# Mutating an antibody Fv against ribosomal protein bL27

## The starting design

The target is the large ribosomal subunit protein bL27 from Planctomycetota, and the binder is an antibody Fv. All structures and binding outcomes here are computational predictions, and none comes from an assay.

Target sequence: MAHKMGTGSTTNGRDSNAQRRGIKCYGGETVTAGSIIVRQCGSRFKAGFGASTGRDYTIFAVQDGVVRFRNRFIDIVAAAPVADKA

Starting heavy and light chains: VH: QVQLQQPGAELVKPGASVKLSCKASGYTFTDSAIHWVKQRPGRGLEWIGRIIADDGSTKYNEKFKSKATLTVDKPSSTAYMQLSSLTSEDSAVYYCARELRFSEVGIDYWGQGTTLTVSS VL: QAVVTQESALTTSPGETVTLTCRSSTGAVTTVDYPNWVQEKPDHLFTGLIGGTSNRAPGVPARFSGSLIGDKAALTITGAQTEDEAIYFCALALNNVWVFGGGTKLTVL

In silico complex, binder last:
């Protein structure tokens, strides 16, 4: 990887000042929809199940669940419903 | 080679505070979270919390939230845990352990622990 | 609070296959509980073996494997060796808290 994406992939070209790169959640941690999992400069990691990629390559949860790292994919695995049944 | 270096022992008086250190080497410290674990005989292992080395964000076991404060010093690649208002219940071995970001494995390397003795 | 339960002790012999189990008081153990296995040898020497159910840490011998068996997480040692005598802890991520089992003392005679 090593190569960050060019500035054309951001809306304002200030990604180095606006947000810091890095992981925000680790495996086994519970997150809610909208939670940022990782900020990255390129697509080194990809959104898997339950996750999506923003225009700045940020990976975020689109559902509540548990963070799982699977090779280069980041999944948000929905836990079984806490209320046994509905 | 990855190492998490902890002092072997600390002796402190009840009511005091102590700051336990965990110096990382052999890898990029900011690529990791540091977990802290308490071990007492007959009580097993208890997870205290973890701190993300890059941005200092923390998560705590609620049981320890008023007891422990986790911090990092990035220039020295060192994580710290401060324990406050010490009592004999705080006498234990305290470990730091590393989790690399994006790891499928999770926690891999452990320090050898600091034996904390709270003695009146 | 959730309780994680392990066998307190198991005995095996060199060359035999032994399986350690890890049960959760909150229900069946699944991959979302992110099962981890840690080995403790004398003088507080802890080593991570398995994480995320079945992922072996670098340098861990291939005889160690992780899985789910029924409602439990499992650590299997295929062809146990005398140096595998140790205490083995499992840990589960339950409600954003890592909960450790009481540990299994494995004796290899």
């Amino acid at each position: 990887m090593a190569h960050k994406m060019g500035t054309g992939s951001t809306t304002n070209g200030r990604d180095s000042n606006a947000q810091r790169r890095g992981i925000k959640c680790y495996g086994g941690e519970t997150v809610t929809a909208g939670s940022i999992i990782v900020r990255q400069c390129g697509s080194r990691f990809k959104a898997g199940f339950g996750a999506s990629t923003g225009r700045d390559y940020t990976i975020f949860a689109v559902q509540d669940g548990v963070v799982r790292f699977r090779n280069r994919f980041i999944d948000i695995v929905a836990a079984a419903p806490v209320a046994d049944k509905a | 080679q990855v190492q998490l270096q902890q002092p072997g022992a600390e002796l402190v008086k009840p009511g005091a505070s102590v700051k336990l250190s965990c110096k990382a080497s052999g890898y990029t410290f900011t690529d990791s979270a540091i977990h802290w674990v308490k071990q007492r005989p007959g009580r097993g292992l208890e997870w205290i919390g973890r701190i993300i080395a890059d941005d200092g964000s923390t998560k705590y076991n609620e049981k320890f939230k008023s007891k422990a404060t986790l911090t990092v010093d990035k220039p020295s690649s060192t994580a710290y845990m401060q324990l406050s208002s010490l009592t004999s219940e705080d006498s234990a071995v305290y470990y730091c352990a590393r989790e690399l970001r994006f790891s499928e494995v999770g926690i891999d390397y452990w320090g050898q622990g600091t034996t904390l003795t709270v003695s009146s | 609070q959730a309780v994680v339960t392990q066998e307190s002790a198991l005995t095996t012999s060199p060359g035999e296959t032994v399986t350690l189990t890890c049960r959760s008081s909150t229900g069946a153990v699944t991959t979302v509980d992110y099962p981890n296995w840690v080995q403790e040898k004398p003088d507080h020497l802890f080593t991570g073996l398995i994480g995320g159910t079945s992922n072996r840490a670098p340098g861990v011998p291939a005889r160690f494997s992780g899985s789910l068996i029924g409602d439990k997480a499992a650590l299997t040692i295929t062809g146990a060796q005398t140096e595998d005598e140790a205490i083995y802890f499992c840990a589960l991520a339950l409600n954003n808290v890592w909960v450790f089992g009481g540990g299994t003392k494995l004796t290899v005679l």

Residues are numbered sequentially along each chain, not by an antibody numbering scheme. The starting design has no reliably modelled position on the target, so its contacts cannot be assigned. It serves as the first running best, and each design is made from the running best and compared with it.

## The heavy-chain loops and CDR-L1

The first design carries heavy-chain L100E+R101N, which changes two CDR-H3 residues with no known target partners. This variant is predicted to bind about as well as the running best. It trades a hydrophobic residue for an acid and removes a positive charge, but its placement remains uncertain, and it is not kept.

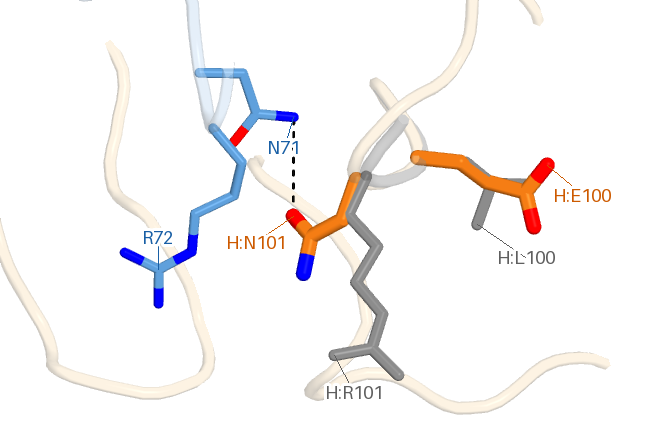
Heavy-chain L100E+R101N near target N71 and R72, with the old binder overlaid on the new pose, old side chains in gray, new ones in orange and target residues in blue. Throughout, dashed lines are the polar contacts of just the one model drawn; some don't hold up in repeat predictions, and the text doesn't count them.

Heavy-chain I52R+F102K replaces hydrophobic residues in CDR-H2 and CDR-H3, neither with assignable contacts. The pair is predicted to be unfavorable for binding and is dropped. No dependable pose emerges. Added positive charge may suit this basic target poorly, although the two mutations cannot be separated.

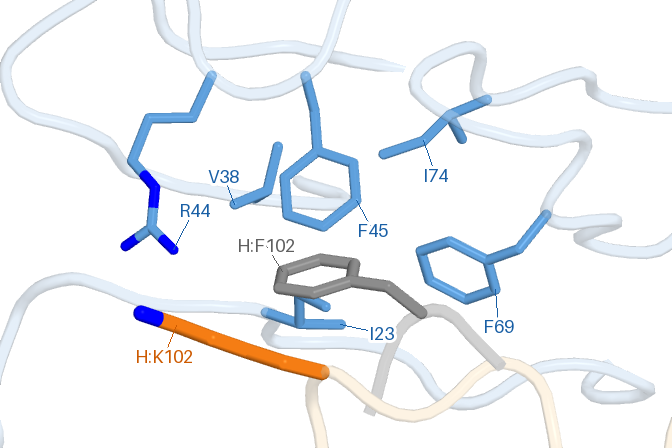
Heavy-chain F102K with target I23, V38, R44, F45, F69 and I74.

Light-chain V32I lengthens a CDR-L1 side chain whose surroundings are undefined. When it is introduced into the running best, predicted binding is essentially unchanged. The extra methylene does not settle the pose, and valine stays.

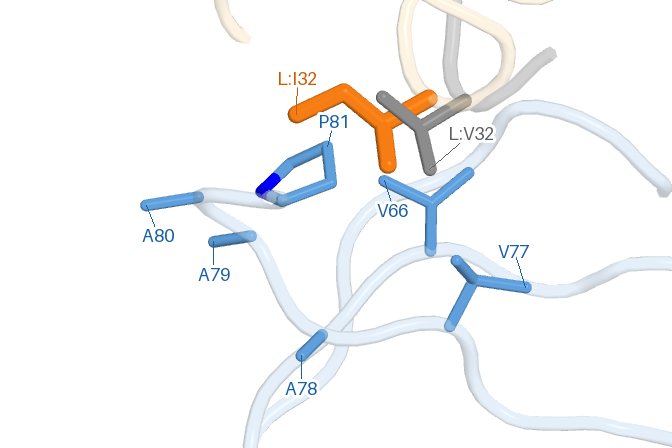
Light-chain V32I with target V66, V77 and A78 to P81.

Heavy-chain F102L swaps the CDR-H3 aromatic ring, which has no established partner, for an aliphatic side chain. Computed binding is flat against the running best. The complex is still poorly defined, so this suggests only that leucine is tolerated at this stage. It is not carried forward.

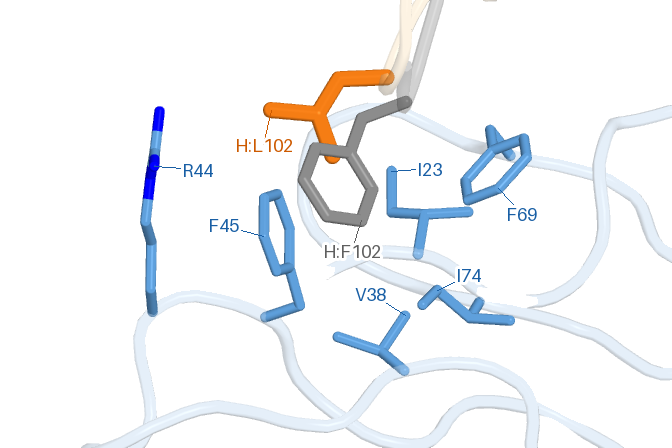
Heavy-chain F102L with target I23, V38, R44, F45, F69 and I74.

Heavy-chain A33M with light-chain Y34F enlarges a CDR-H1 residue and removes a CDR-L1 hydroxyl, both at positions without reliable contacts. Together they compromise the predicted affinity and are discarded. With the binder still unplaced, contacts cannot show which mutation is responsible.

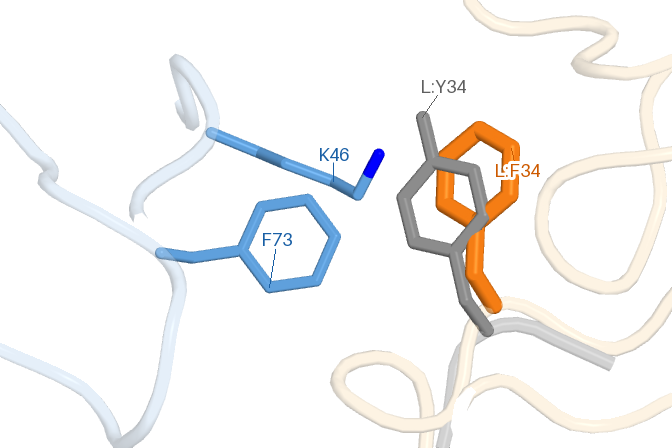
Light-chain Y34F near target K46 and F73, with the old binder overlaid on the new pose.

Heavy-chain F102I returns to the same unassigned phenylalanine. This variant is expected to bind the target less well, so phenylalanine remains. There is again no trustworthy pose. Because leucine is tolerated, the cost may come from isoleucine branching next to the backbone, which can restrict a loop's shape.

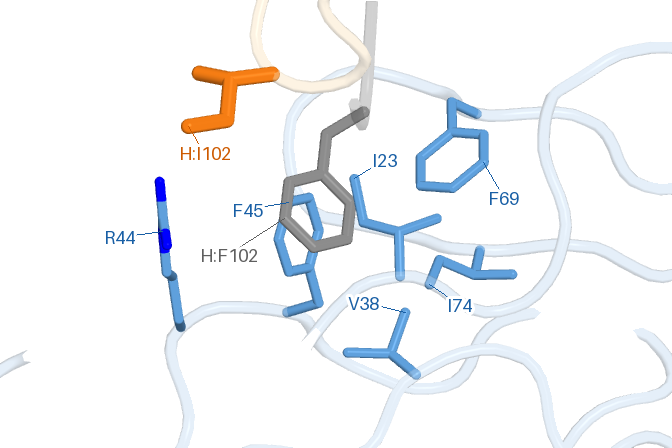
Heavy-chain F102I with target I23, V38, R44, F45, F69 and I74.

Heavy-chain A33G+R101M removes a methyl group in CDR-H1 and a charge in CDR-H3, at sites whose contacts are unknown. The combination is unfavorable for predicted binding and is set aside. Glycine could loosen its loop, but the docking stays ambiguous and neither mutation is tested alone.

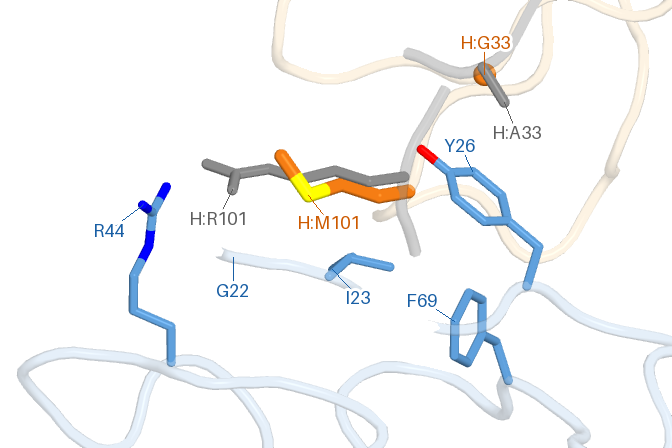
Heavy-chain A33G+R101M with target G22, I23, Y26, R44 and F69.

Heavy-chain L100I exchanges a CDR-H3 leucine with no identified partner for its isomer. In the running best, it leaves modelled binding much as it was. Size and hydrophobicity are conserved, the pose remains unresolved, and leucine is retained.

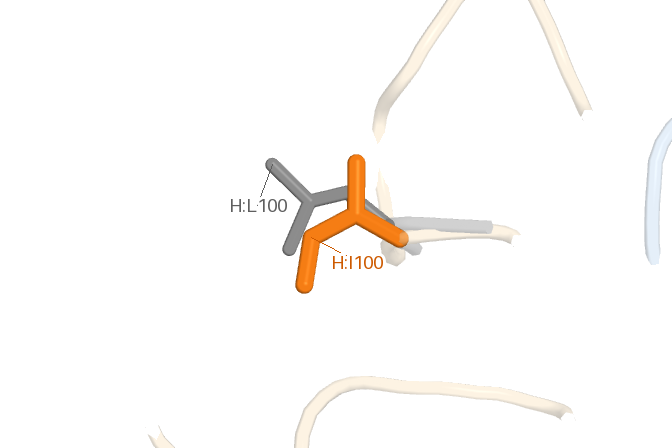
Heavy-chain L100I, with no target residue close enough to be drawn.

## The light-chain loops and the base of CDR-H3

Light-chain A93V enlarges a CDR-L3 alanine that has no assignable contact. Predicted binding goes up, and this design becomes the running best. The complex now has a defined pose, with the valine resting against target G28. Glycine has no side chain, so the added methyl groups may fill space over its exposed backbone and help seat the Fv.

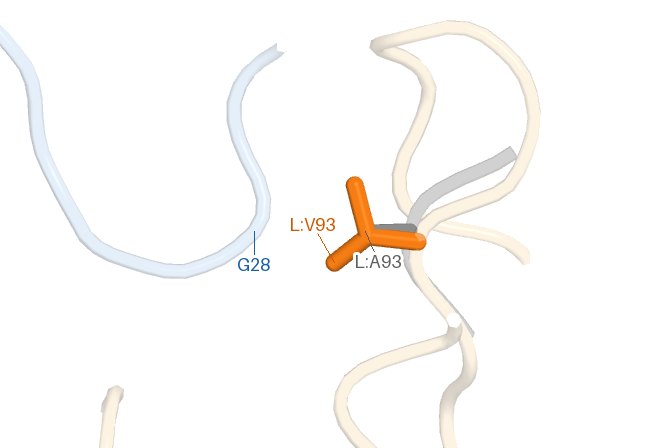
Light-chain A93V with target G28.

The next design combines heavy-chain E99Q with light-chain T31E. In the running best, heavy-chain E99 lies against target Y26, while light-chain T31 only grazes target R68. The pair greatly improves the predicted affinity, and both mutations are carried forward.

Heavy-chain Q99 keeps the Y26 contact and adds a hydrogen bond to the backbone of target G27. Its amide can donate such a bond, which a charged glutamate cannot. Light-chain E31 forms a salt bridge with target R68. Elsewhere, heavy-chain D54 gains packing and a salt bridge with target K24, although the positive heavy-chain R101 also comes close to that lysine. Better polar pairing probably explains the gain, but it cannot be assigned to either mutation alone.

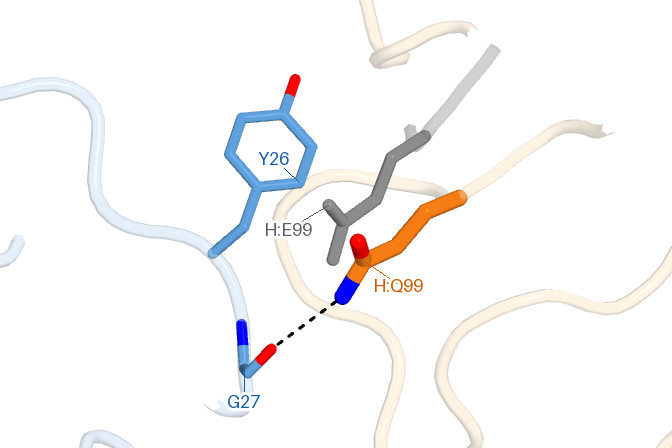
Heavy-chain E99Q with target Y26 and G27.

Light-chain V32A trims a valine that now contacts target V66, V77 and A79. The variant is predicted to bind better and becomes the running best. Alanine keeps only the A79 contact, so the contacts do not account for the gain. A smaller residue may let CDR-L1 sit with less strain. The neutral result for isoleucine does not test this idea, since it comes from a binder without a settled pose.

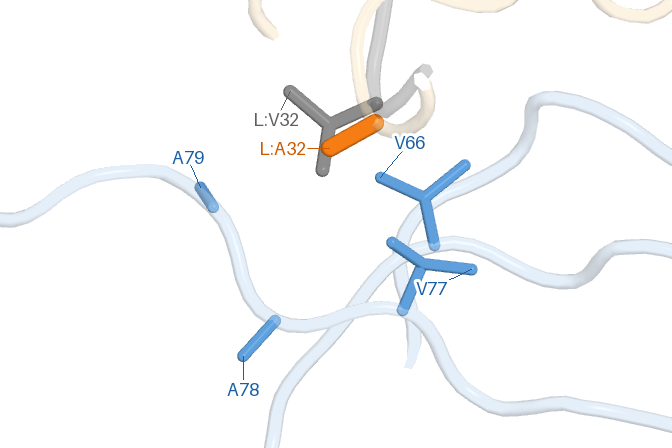
Light-chain V32A with target V66, V77, A78 and A79.

Light-chain N95R alters a CDR-L3 residue that makes no consistent contact with the target. It is predicted to be neutral for binding and is not adopted. The arginine merely brushes target T30 and probably remains mostly in solvent.

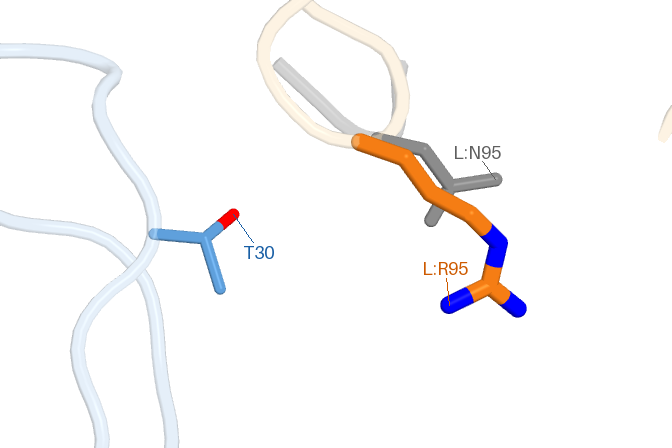
Light-chain N95R with target T30.

## CDR-H3 and CDR-H2

Heavy-chain S103D places an acid where serine makes only glancing contact with target F69. When it enters the running best, predicted binding is greatly weakened, and serine is kept. Aspartate has the same marginal contact, while the neighboring heavy-chain F102 loses its packing against target R44. A carboxylate beside an aromatic ring and next to heavy-chain E104 may disturb the loop, but the contacts explain little of so large a drop.

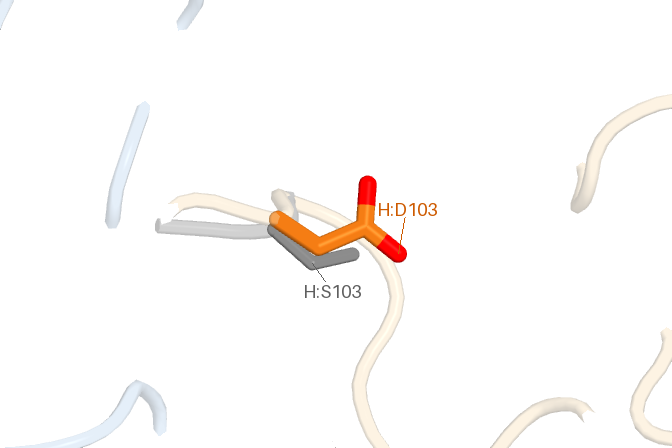
Heavy-chain S103D, with the old binder overlaid on the new pose and no target residue close enough to be drawn.

Heavy-chain R101Y replaces an arginine that lies along target K24 and Y26 and hydrogen bonds to the backbone of target I37, despite sharing the lysine's charge. Computed binding falls, and the mutation is rejected. Tyrosine contacts target I23, Y26, R44 and F45 and hydrogen bonds to R44, but the I37 bond is gone. Heavy-chain I52 also loses target K24, and heavy-chain F102 loses target R44 and F69. In this pose, the ring appears to gain its contacts at the expense of its neighbors.

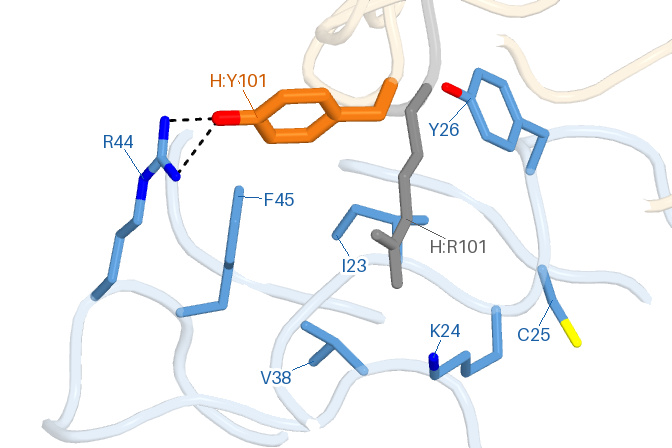
Heavy-chain R101Y with target I23 to Y26, V38, R44 and F45.

Heavy-chain Q99S shortens the glutamine that rests on target Y26 and bonds to the G27 backbone. Predicted affinity is severely compromised, so glutamine stays. Serine hardly reaches Y26, the G27 bond disappears, and the pose shifts. Heavy-chain R101 and F102 pick up contacts with target C25, including a backbone hydrogen bond from F102. However, heavy-chain I52 loses target K24, and light-chain N96 loses its bond to the target T30 backbone. The reach of glutamine seems to hold the wider interface in register.

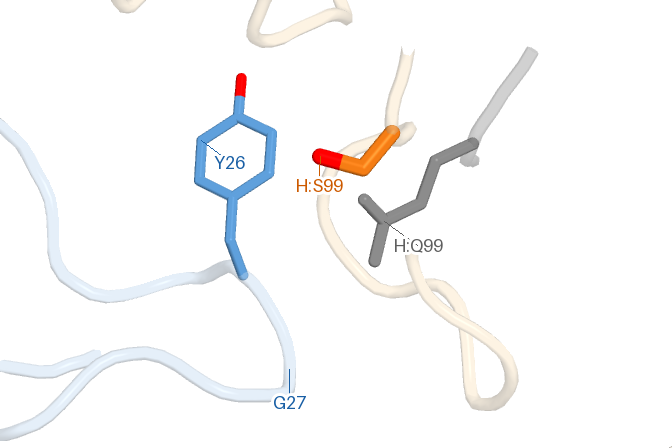
Heavy-chain Q99S with target Y26 and G27.

Heavy-chain I52N makes polar a CDR-H2 residue that sits against target K24 and Y26. This variant is expected to bind about equally and is not kept. Asparagine retains the Y26 contact and adds a hydrogen bond to it, but no longer touches K24. The salt bridge from heavy-chain K59 to target E29 is lost, as is the contact between heavy-chain F102 and target R44. The gains and losses may roughly cancel.

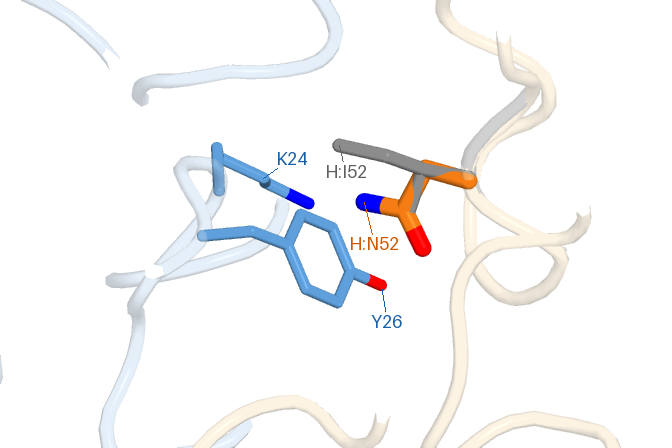
Heavy-chain I52N with target K24 and Y26, with the old binder overlaid on the new pose.

## The interface as a whole

The best design carries heavy-chain E99Q and light-chain T31E+V32A+A93V. It is predicted to bind far better than the start, and its interface is modelled with confidence.

Final heavy and light chains: VH: QVQLQQPGAELVKPGASVKLSCKASGYTFTDSAIHWVKQRPGRGLEWIGRIIADDGSTKYNEKFKSKATLTVDKPSSTAYMQLSSLTSEDSAVYYCARQLRFSEVGIDYWGQGTTLTVSS VL: QAVVTQESALTTSPGETVTLTCRSSTGAVTEADYPNWVQEKPDHLFTGLIGGTSNRAPGVPARFSGSLIGDKAALTITGAQTEDEAIYFCALVLNNVWVFGGGTKLTVL

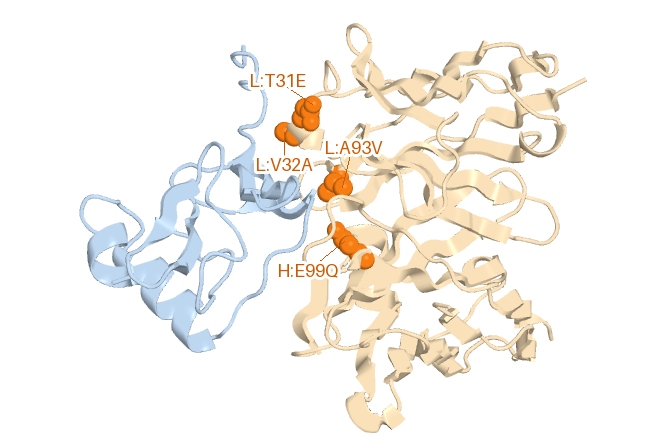
The final complex, with the target in pale blue, the binder in pale orange and the side chains that differ from the start as orange spheres.

The predictions favor a binder centered on target K24 to T30. Target Y26 is hydrogen bonded by the backbone of heavy-chain S32 and A33 and enclosed by heavy-chain A33, I52, Q99 and R101. Position 99 favors a long side chain that can also bond to the G27 backbone. Light-chain Y34 covers target G27 and G28, light-chain N96 bonds to the target T30 backbone, and valine is preferred to alanine at light-chain position 93.

Around this center, the models pair opposite charges: heavy-chain D54 with target K24, heavy-chain R50 and K59 with target E29, and light-chain E31 with target R68. Heavy-chain F102 supplies a hydrophobic ring against target R44, F45 and F69, while heavy-chain E104 lies along target F69 and R70 and bonds to the N71 backbone. A small residue is favored at light-chain position 32, beside target A79.

In the heavy chain, the predictions argue against serine at 99, tyrosine at 101 and aspartate at 103, and less certainly against isoleucine at 102. They favor side chains that fit without displacing their neighbors over those that simply touch more of the target.